# Antibody Fv variants against a bacterial DUF2442 domain-containing protein

Target sequence: MLHVTFASHLGGHRLHLCFNDGTAGDIDLATNLDGPIFEPLRNVEYFANFDLSGPTLEWPNGADFAPEYLRDLVLDSASVTHADG

Starting Fv, numbered sequentially along each chain: VH: EVQLQQSGPELVKPGASVKISCKASGYTFTRYNMNWVKQSHGKSLEWIGDIFPGVGVTSYNQKFKARATLTVDKSSSTAYMELRSLTSEDSAVYYCVKALRPSSPRRGLDVWGTGTTVTVSS VL: DIVMTQSPASLAVSLGQRATISCRASKSLKRFDRDVLHWYQQKPGQPPKLLIYLASNLKSGVPVRFSGSGSGTDFTLNIHPVEEEDVATYYCQHNLQLPPTFGSGTKLEIK

Folding the sequences together gives this model.
């Protein structure tokens, strides 16, 4: 089962993530916060208050992301960063 | 020791408002959701809403959203619930409840306050 | 809203025997690898107290004679052996989605 093993807040809506499959990298979630449950996450102070006691990130209001979705974002970000870099 | 001390019993008339306080001690107040739960007739439990005190972000049960307001005073580690337009159906015991896990709602309702009895009489 | 149905509404159990309390949810409570279901004990005249979180995890300080099991929609609280101090009403609660809801409770008595 895929899960997030480590997360750290880099400022803004950026996170460094590590997964149990060895994937790791940085993402920026600023454009992925659409919908009522994610609205409070637009506040950076609130965004920084995530919990990682389970298989993925969750926030005080219960917002979370599937581990597979976050890994896809890490992989897409690495591709874009290296390609243009 | 974690403690949640609530304000005393309230006797109010229909149509009035009540504001219940919940003084927290023994933990980092800003890191844990503070929940409010209604218990009717010593049995039925209903979640009213919660607030994350560090930022003040709230969630409400739609049943109560029009009449309930949750707030905090971080400097005194005190949570408040105001309930407006009271009817006899609002007569109940109201609890503030600290979440078990910092920044997470999904690990249960850890420490329950002393309870505040509200009686709405005509 | 997710409806939580508890059974039985009350039960009487002899000291030292097993009490079994059932909780059924109107939809699966599984989120990723977890069942977001909690159990509470409320002794007469007291606030509720958290016993078990995420279906089977015993809260610190709760005696090991309490255990939780089940998955998806069907959950069980077991008390074995039952002691006099266990006279209380027991509630299940989900927190999968808003609003979290509670079961109607099961009152345990000693016969």
């Amino acid at each position: 089962m895929l899960h997030v093993t480590f997360a750290s807040h880099l400022g803004g809506h950026r996170l460094h993530l590590c997964f149990n499959d060895g994937t790791a990298g940085d993402i920026d979630l600023a454009t992925n916060l659409d919908g009522p449950i994610f609205e409070p996450l637009r506040n950076v102070e609130y965004f920084a208050n995530f919990d990682l006691s389970g298989p993925t990130l969750e926030w005080p209001n219960g917002a979370d992301f599937a581990p597979e979705y976050l890994r896809d974002l890490v992989l897409d970000s690495a591709s874009v960063t290296h390609a243009d870099g | 020791e974690v403690q949640l001390q609530q304000s005393g019993p309230e006797l109010v008339k229909p149509g009035a408002s009540v504001k219940i306080s919940c003084k927290a001690s023994g933990y980092t107040f800003t890191r844990y959701n503070m929940n409010w739960v209604k218990q009717s007739h010593g049995k039925s439990l209903e979640w009213i809403g919660d607030i994350f005190p560090g930022v003040g972000v709230t969630s409400y049960n739609q049943k109560f959203k029009a009449r309930a307001t949750l707030t905090v005073d971080k400097s005194s580690s005190t949570a408040y619930m105001e309930l407006r337009s009271l009817t006899s159906e609002d007569s109940a015991v109201y609890y503030c409840v600290k979440a078990l896990r910092p920044s997470s709602p999904r690990r249960g309702l850890d420490v329950w306050g002393t309870g505040t009895t509200v009686t709405v009489s005509s | 809203d997710i409806v939580m149905t508890q059974s039985p509404a009350s039960l009487a159990v002899s000291l030292g025997q097993r009490a079994t309390i059932s909780c059924r949810a109107s939809k699966s409570l599984k989120r990723f690898d977890r069942d977001v279901l909690h159990w509470y004990q409320q002794k007469p005249g007291q606030p509720p107290k958290l016993l078990i979180y995420l279906a089977s995890n015993l809260k610190s300080g709760v005696p090991v004679r309490f255990s939780g099991s089940g998955s998806g929609t069907d959950f069980t609280l077991n008390i074995h052996p039952v002691e006099e101090e266990d006279v209380a009403t027991y509630y299940c609660q989900h927190n999968l989605q808003l609003p979290p809801t509670f079961g109607s409770g099961t009152k345990l008595e000693i016969k």

All structures and binding outcomes here were predicted computationally, and none was measured.

## CDR-H3 and CDR-L1 along the target's loops

Variant 1 carried H:P102T (H: marks the heavy chain, L: the light chain, and target residues have no prefix). In predicted binding against the starting design, which served as the first template, the advantage went to the template by a wide margin. H:P102 had only grazed D51, yet with threonine there the antibody could not be placed reliably on the target. Lost contact hardly explained this. Proline restricts the backbone, so it probably held CDR-H3 in a shape that let its neighbours reach the target.

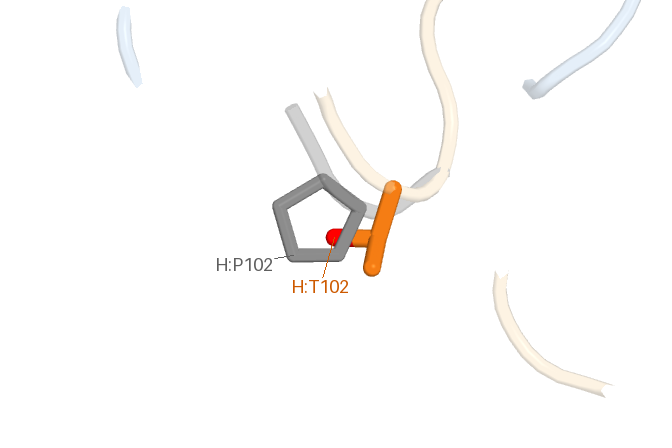
H:P102T, with the old side chain gray and the new one orange; target residues, blue in these close-ups, were too distant to draw. Each close-up shows one of several predicted models, with close polar atoms joined by dashes; the discussion ignores those that don't recur across predictions.

Variant 2 carried H:S104T. Its modelled grip on the target was tighter than before. Like serine, threonine lay against D51 and E58 and hydrogen-bonded to E58. Nearby, H:R101 gained a hydrogen bond to S53, H:S103 met D51, and H:P105 met N61. Threonine keeps the hydroxyl and adds a methyl branch, which may have steadied the loop against this acidic patch. The variant became the template.

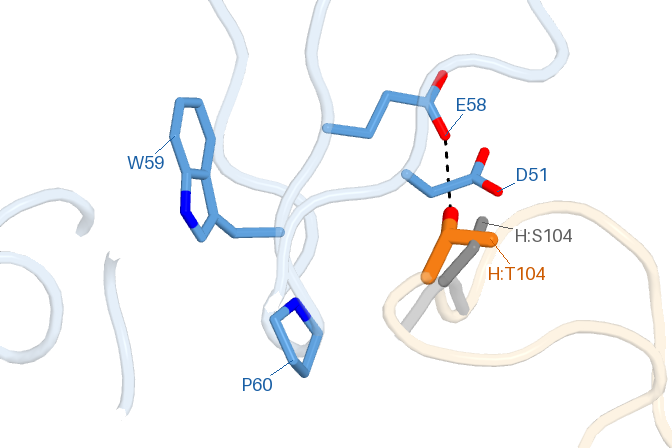
H:S104T with target D51, E58, W59 and P60.

Variant 3 combined H:R107Y + L:D33E. Benchmarked against the template, it ranked higher for predicted binding. H:R107 had formed salt bridges with D51 and E58 and a hydrogen bond to S53; tyrosine kept only the hydrogen bond. L:E33 rested on M1, as the shorter aspartate had. CDR-L1 also gained packing, of L:R31 with D64, L:F32 with F65, and L:R34 with P55. The two salt bridges were apparently dispensable, perhaps offset by a closer light-chain fit, although neither edit could be credited alone. Both were carried forward.

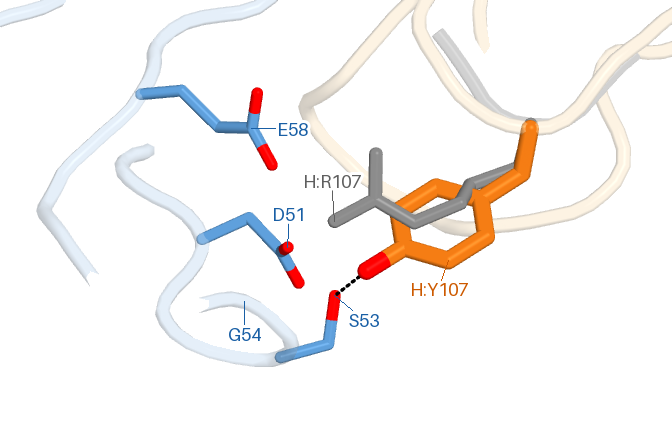
H:R107Y with target D51, S53, G54 and E58.

Variant 4 set H:S103I + H:T104S against the template, and predicted binding was about a tie. H:S103 had hydrogen-bonded to the backbone of N49 and touched F50 and P60. Isoleucine gave up that bond but spread across N49, F50, D51, W59 and P60. H:S104 kept the hydrogen bond to E58 while losing its packing there, and the contact with P55 passed from L:R34 to L:F32. Since serine had been the poorer choice at H:104, the broader isoleucine surface may have compensated for the reversion. Neither edit was kept.

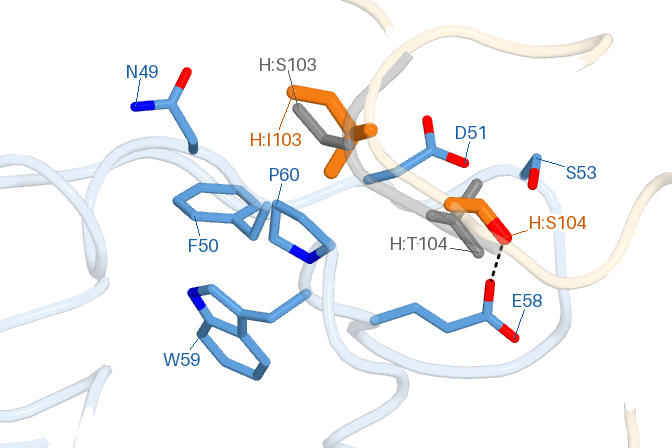
H:S103I + H:T104S with target N49, F50, D51, S53, E58, W59 and P60.

Variant 5 carried H:P102L. Its predicted hold on the target was looser than before. Leucine, like proline, only brushed D51. However, H:R101 lost its hydrogen bond to S53 and picked up contact with D51, while H:S103 came away from F50. Both a polar and a hydrophobic replacement had now fared worse, which suggested that the proline ring mattered for positioning its neighbours. The template kept H:P102.

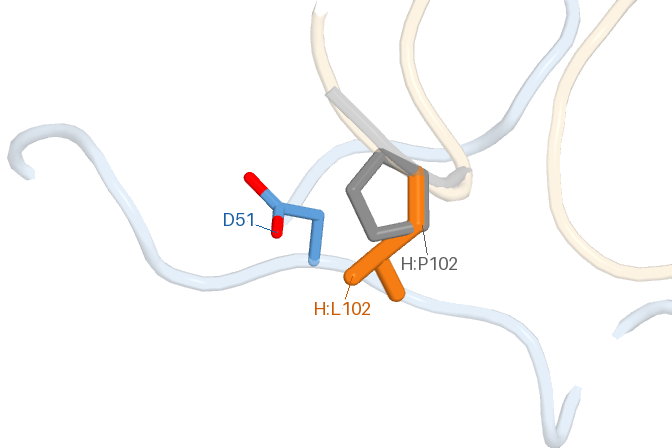
H:P102L with target D51.

## CDR-L3 and the base of CDR-H3

Variant 6 carried L:Q97E. Compared with the template, it ranked about equally for computed binding. Neither glutamine nor glutamate made a lasting contact with the target from this CDR-L3 position, so the added negative charge probably sat too far away to matter. The edit was dropped.

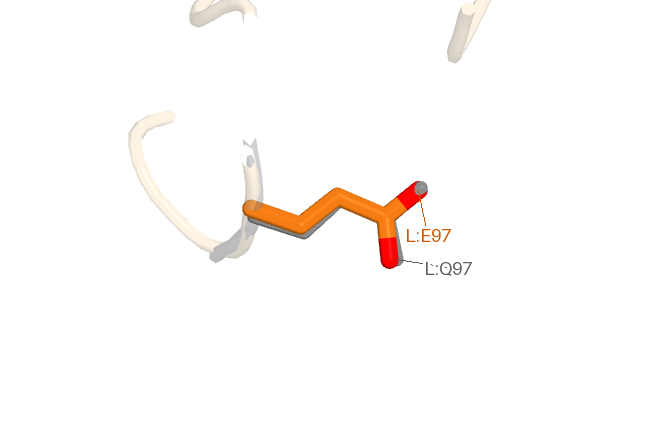
L:Q97E, with no target residue near enough to draw.

Variant 7 set H:L100H against the template, and the binding prediction was essentially a draw. At this position near the start of CDR-H3, neither leucine nor the more polar histidine engaged the target steadily. The template stayed as it was.

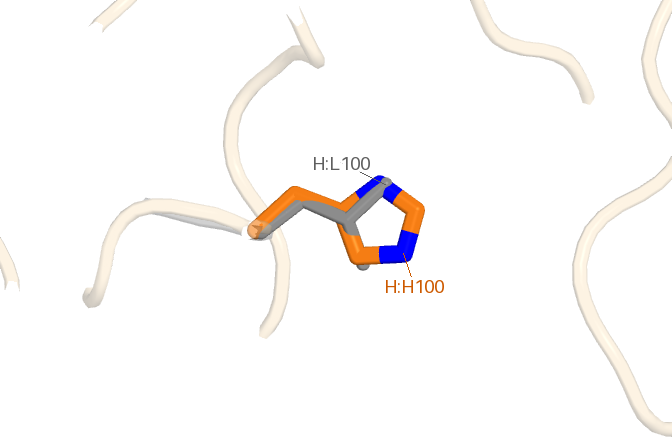
H:L100H, with no target residue within drawing range.

Variant 8 combined H:L100H + L:N95S + L:L98I. Its grip was predicted to be tighter than the template's. H:100 and L:95 had no stable target contact before or after, while L:I98 just reached N61, which leucine had not steadily touched. Elsewhere, H:Y107 gained a hydrogen bond to the backbone of G54. The edited residues' own contacts explained little, and an indirect adjustment of the loops seemed plausible. H:L100H had made no clear difference alone, implicating the light-chain edits or the combination. All three entered the template.

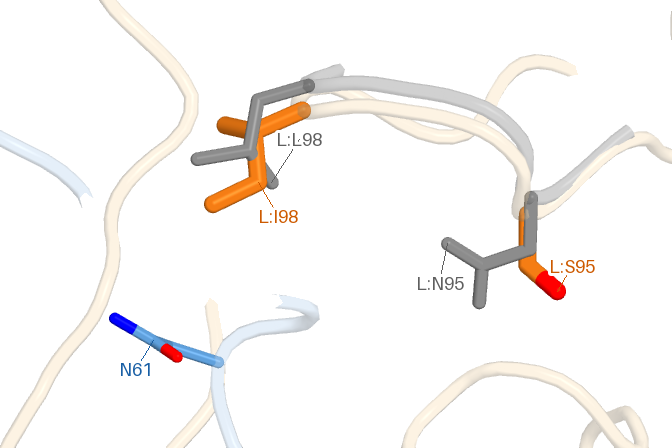
L:L98I + L:N95S with target N61.

## CDR-H3 and CDR-L1 around target S53 and E58

Variant 9 carried H:Y107T. Benchmarked against the new template, it ranked lower for predicted binding. Tyrosine had hydrogen-bonded to S53 and the backbone of G54, whereas threonine made no persistent contact. New packing between H:R106 and G62 did not make up the difference. Both side chains carry a hydroxyl, but threonine was probably too short to span a gap that tyrosine and the original arginine had each crossed. H:Y107 stayed.

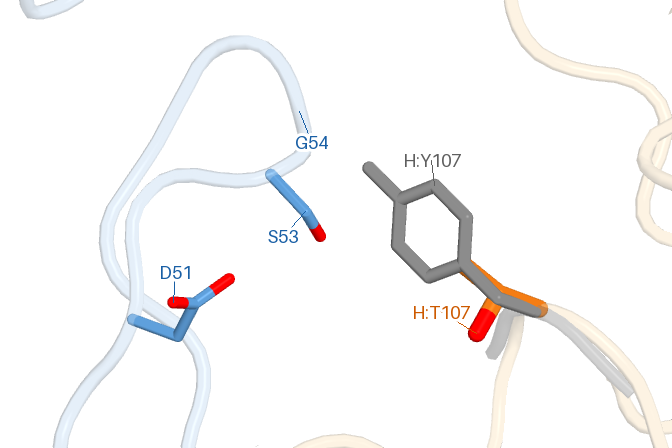
H:Y107T with target D51, S53 and G54.

Variant 10 set L:D35N against the template, and modelled binding came out roughly level. The edit removed a negative charge from CDR-L1 with little change in size. That might seem useful against a site bearing several acidic residues, but neither aspartate nor asparagine was in regular contact with it. The edit was not retained.

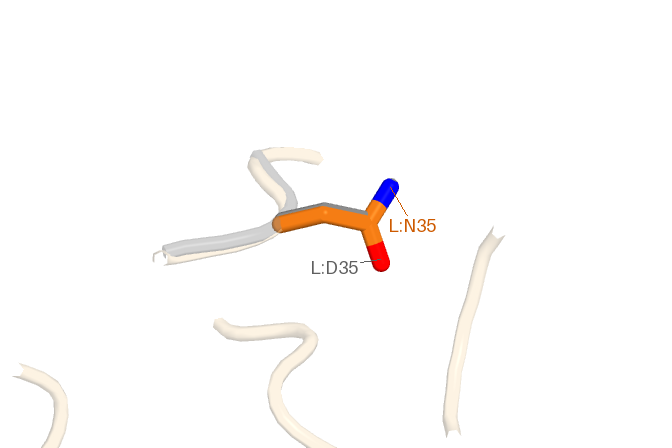
L:D35N, with no target residue close enough to show.

Variant 11 carried H:T104M. Its computed grip was far looser than before. Threonine had fitted against D51 and E58 and hydrogen-bonded to E58. Methionine lost all of this and lay against G62 instead. A long nonpolar side chain cannot donate a hydrogen bond to a carboxylate, and it probably did not fit the space that serine and threonine had occupied. The template kept H:T104.

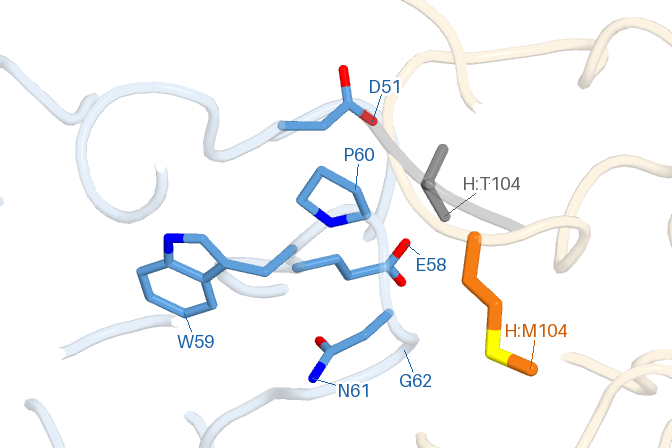
H:T104M with target D51, E58, W59, P60, N61 and G62.

## CDR-H2, CDR-H3 and CDR-L1 across the site

Variant 12 combined H:F52L + H:T104I + H:Y107M. It ranked far below the template for predicted binding, and no dependable bound arrangement emerged. In the template, H:F52 of CDR-H2 had nestled against Y46, N49 and P60, H:T104 had hydrogen-bonded to E58, and H:Y107 to S53 and G54. The edits removed the aromatic ring at H:52 and the hydroxyls at both CDR-H3 positions. Any of these losses could have contributed, and their effects could not be separated. None of the edits was kept.

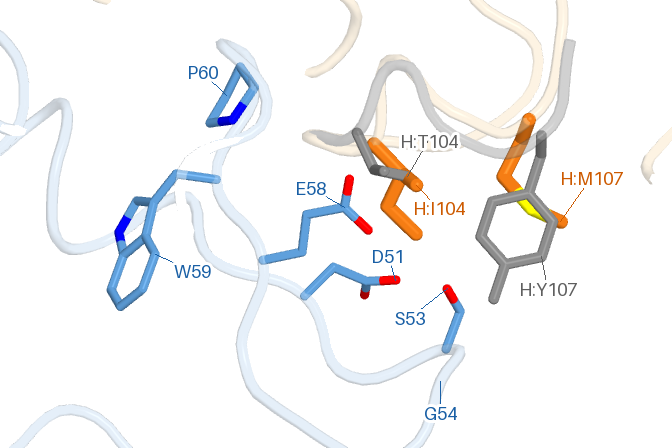
H:T104I + H:Y107M with target D51, S53, G54, E58, W59 and P60.

Variant 13 set H:S103R + L:F32I against the template, and neither design had a clear advantage in expected binding. Arginine lay along N49, F50 and P60, hydrogen-bonding to the backbone of F50 where serine had used that of N49. L:F32 had covered T56, D64, F65, A66 and P67, while the smaller isoleucine reached P55, T56 and P67. H:Y107 also lost its bond to G54. Both edits may have been tolerated, or a gain from one may have hidden a loss from the other. The template was unchanged.

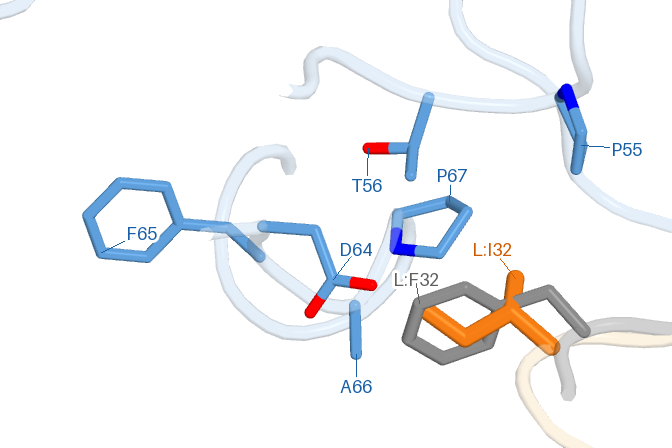
L:F32I with target P55, T56, D64, F65, A66 and P67.

Variant 14 combined H:V55P + H:R101I + L:E33Q. Its predicted hold was much looser than the template's, and its position on the target was too uncertain to assign contacts. Previously, H:V55 had leaned on the helical residues E45 and Y46, H:R101 had touched and hydrogen-bonded to S53, and L:E33 had met M1. Proline could have distorted CDR-H2, and isoleucine lacks arginine's reach and side-chain hydrogen-bond donors. Glutamine was chemically the mildest change, but no edit could be singled out. All three were discarded.

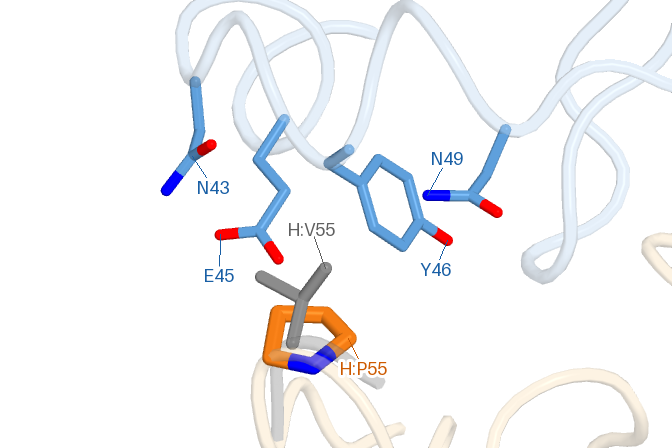
H:V55P, with the variant overlaid on the template's pose, beside target N43, E45, Y46 and N49.

Variant 15 carried H:S103G. Compared with the template, it ranked lower for modelled binding. Serine's hydrogen bond to the N49 backbone and its packing against F50 and P60 gave way to glancing contacts with N49, D51, E58, W59 and P60. In addition, H:P105 lost its packing against P60, and H:Y107 its bond to G54. Serine, isoleucine and arginine had all occupied this space, whereas glycine probably left it empty and made the loop more flexible. H:S103 was retained.

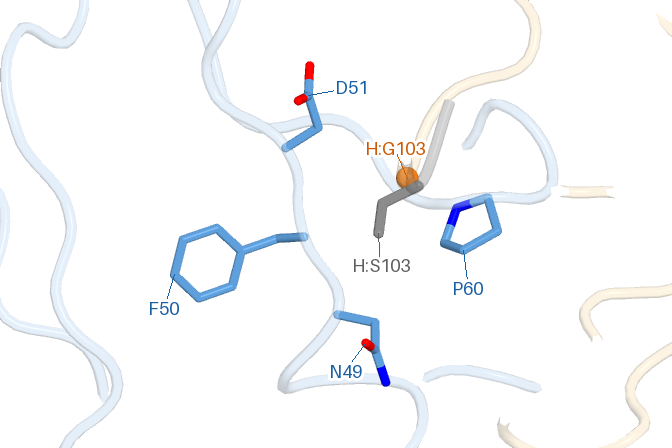
H:S103G with target N49, F50, D51 and P60.

## The whole interface

The best design was variant 8, whose predicted binding was far better than that of the starting Fv and whose interface was modelled with confidence. It carried H:L100H + H:S104T + H:R107Y + L:D33E + L:N95S + L:L98I.

Final Fv: VH: EVQLQQSGPELVKPGASVKISCKASGYTFTRYNMNWVKQSHGKSLEWIGDIFPGVGVTSYNQKFKARATLTVDKSSSTAYMELRSLTSEDSAVYYCVKAHRPSTPRYGLDVWGTGTTVTVSS VL: DIVMTQSPASLAVSLGQRATISCRASKSLKRFERDVLHWYQQKPGQPPKLLIYLASNLKSGVPVRFSGSGSGTDFTLNIHPVEEEDVATYYCQHSLQIPPTFGSGTKLEIK

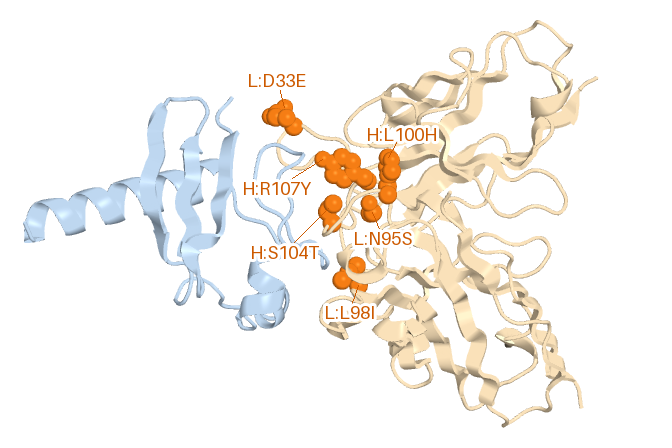
The final complex, with the target pale blue, the binder pale orange, and side chains that differ from the start as orange spheres.

The predictions favored a well-shaped CDR-H3 bringing hydrogen-bonding groups to the target's loops. That meant proline at H:102, a small hydroxyl side chain at H:104 facing E58, preferably threonine, and a long hydrogen-bonding residue at H:107, where tyrosine reached S53 and G54. H:103 did better with a side chain against F50 and P60; serine served, and larger residues were accommodated within paired edits.

Around this core, the favored design kept H:N33, H:F52 and H:P105 against P60, H:V55 and H:V57 against Y46, H:R101 at S53, and a hydrophobic residue at L:32 over T56 and P67. H:R106 and L:R31 formed salt bridges with D64, and L:R34 with E58. None of these positions was tested alone.

The predictions disfavored replacing H:P102, placing glycine at H:103 or methionine at H:104, shortening H:107 to threonine, and making combined edits that traded hydrogen-bonding CDR-H3 side chains for nonpolar ones while also altering CDR-H2. Single edits at positions without steady target contact made little predicted difference, although one combination of such positions helped.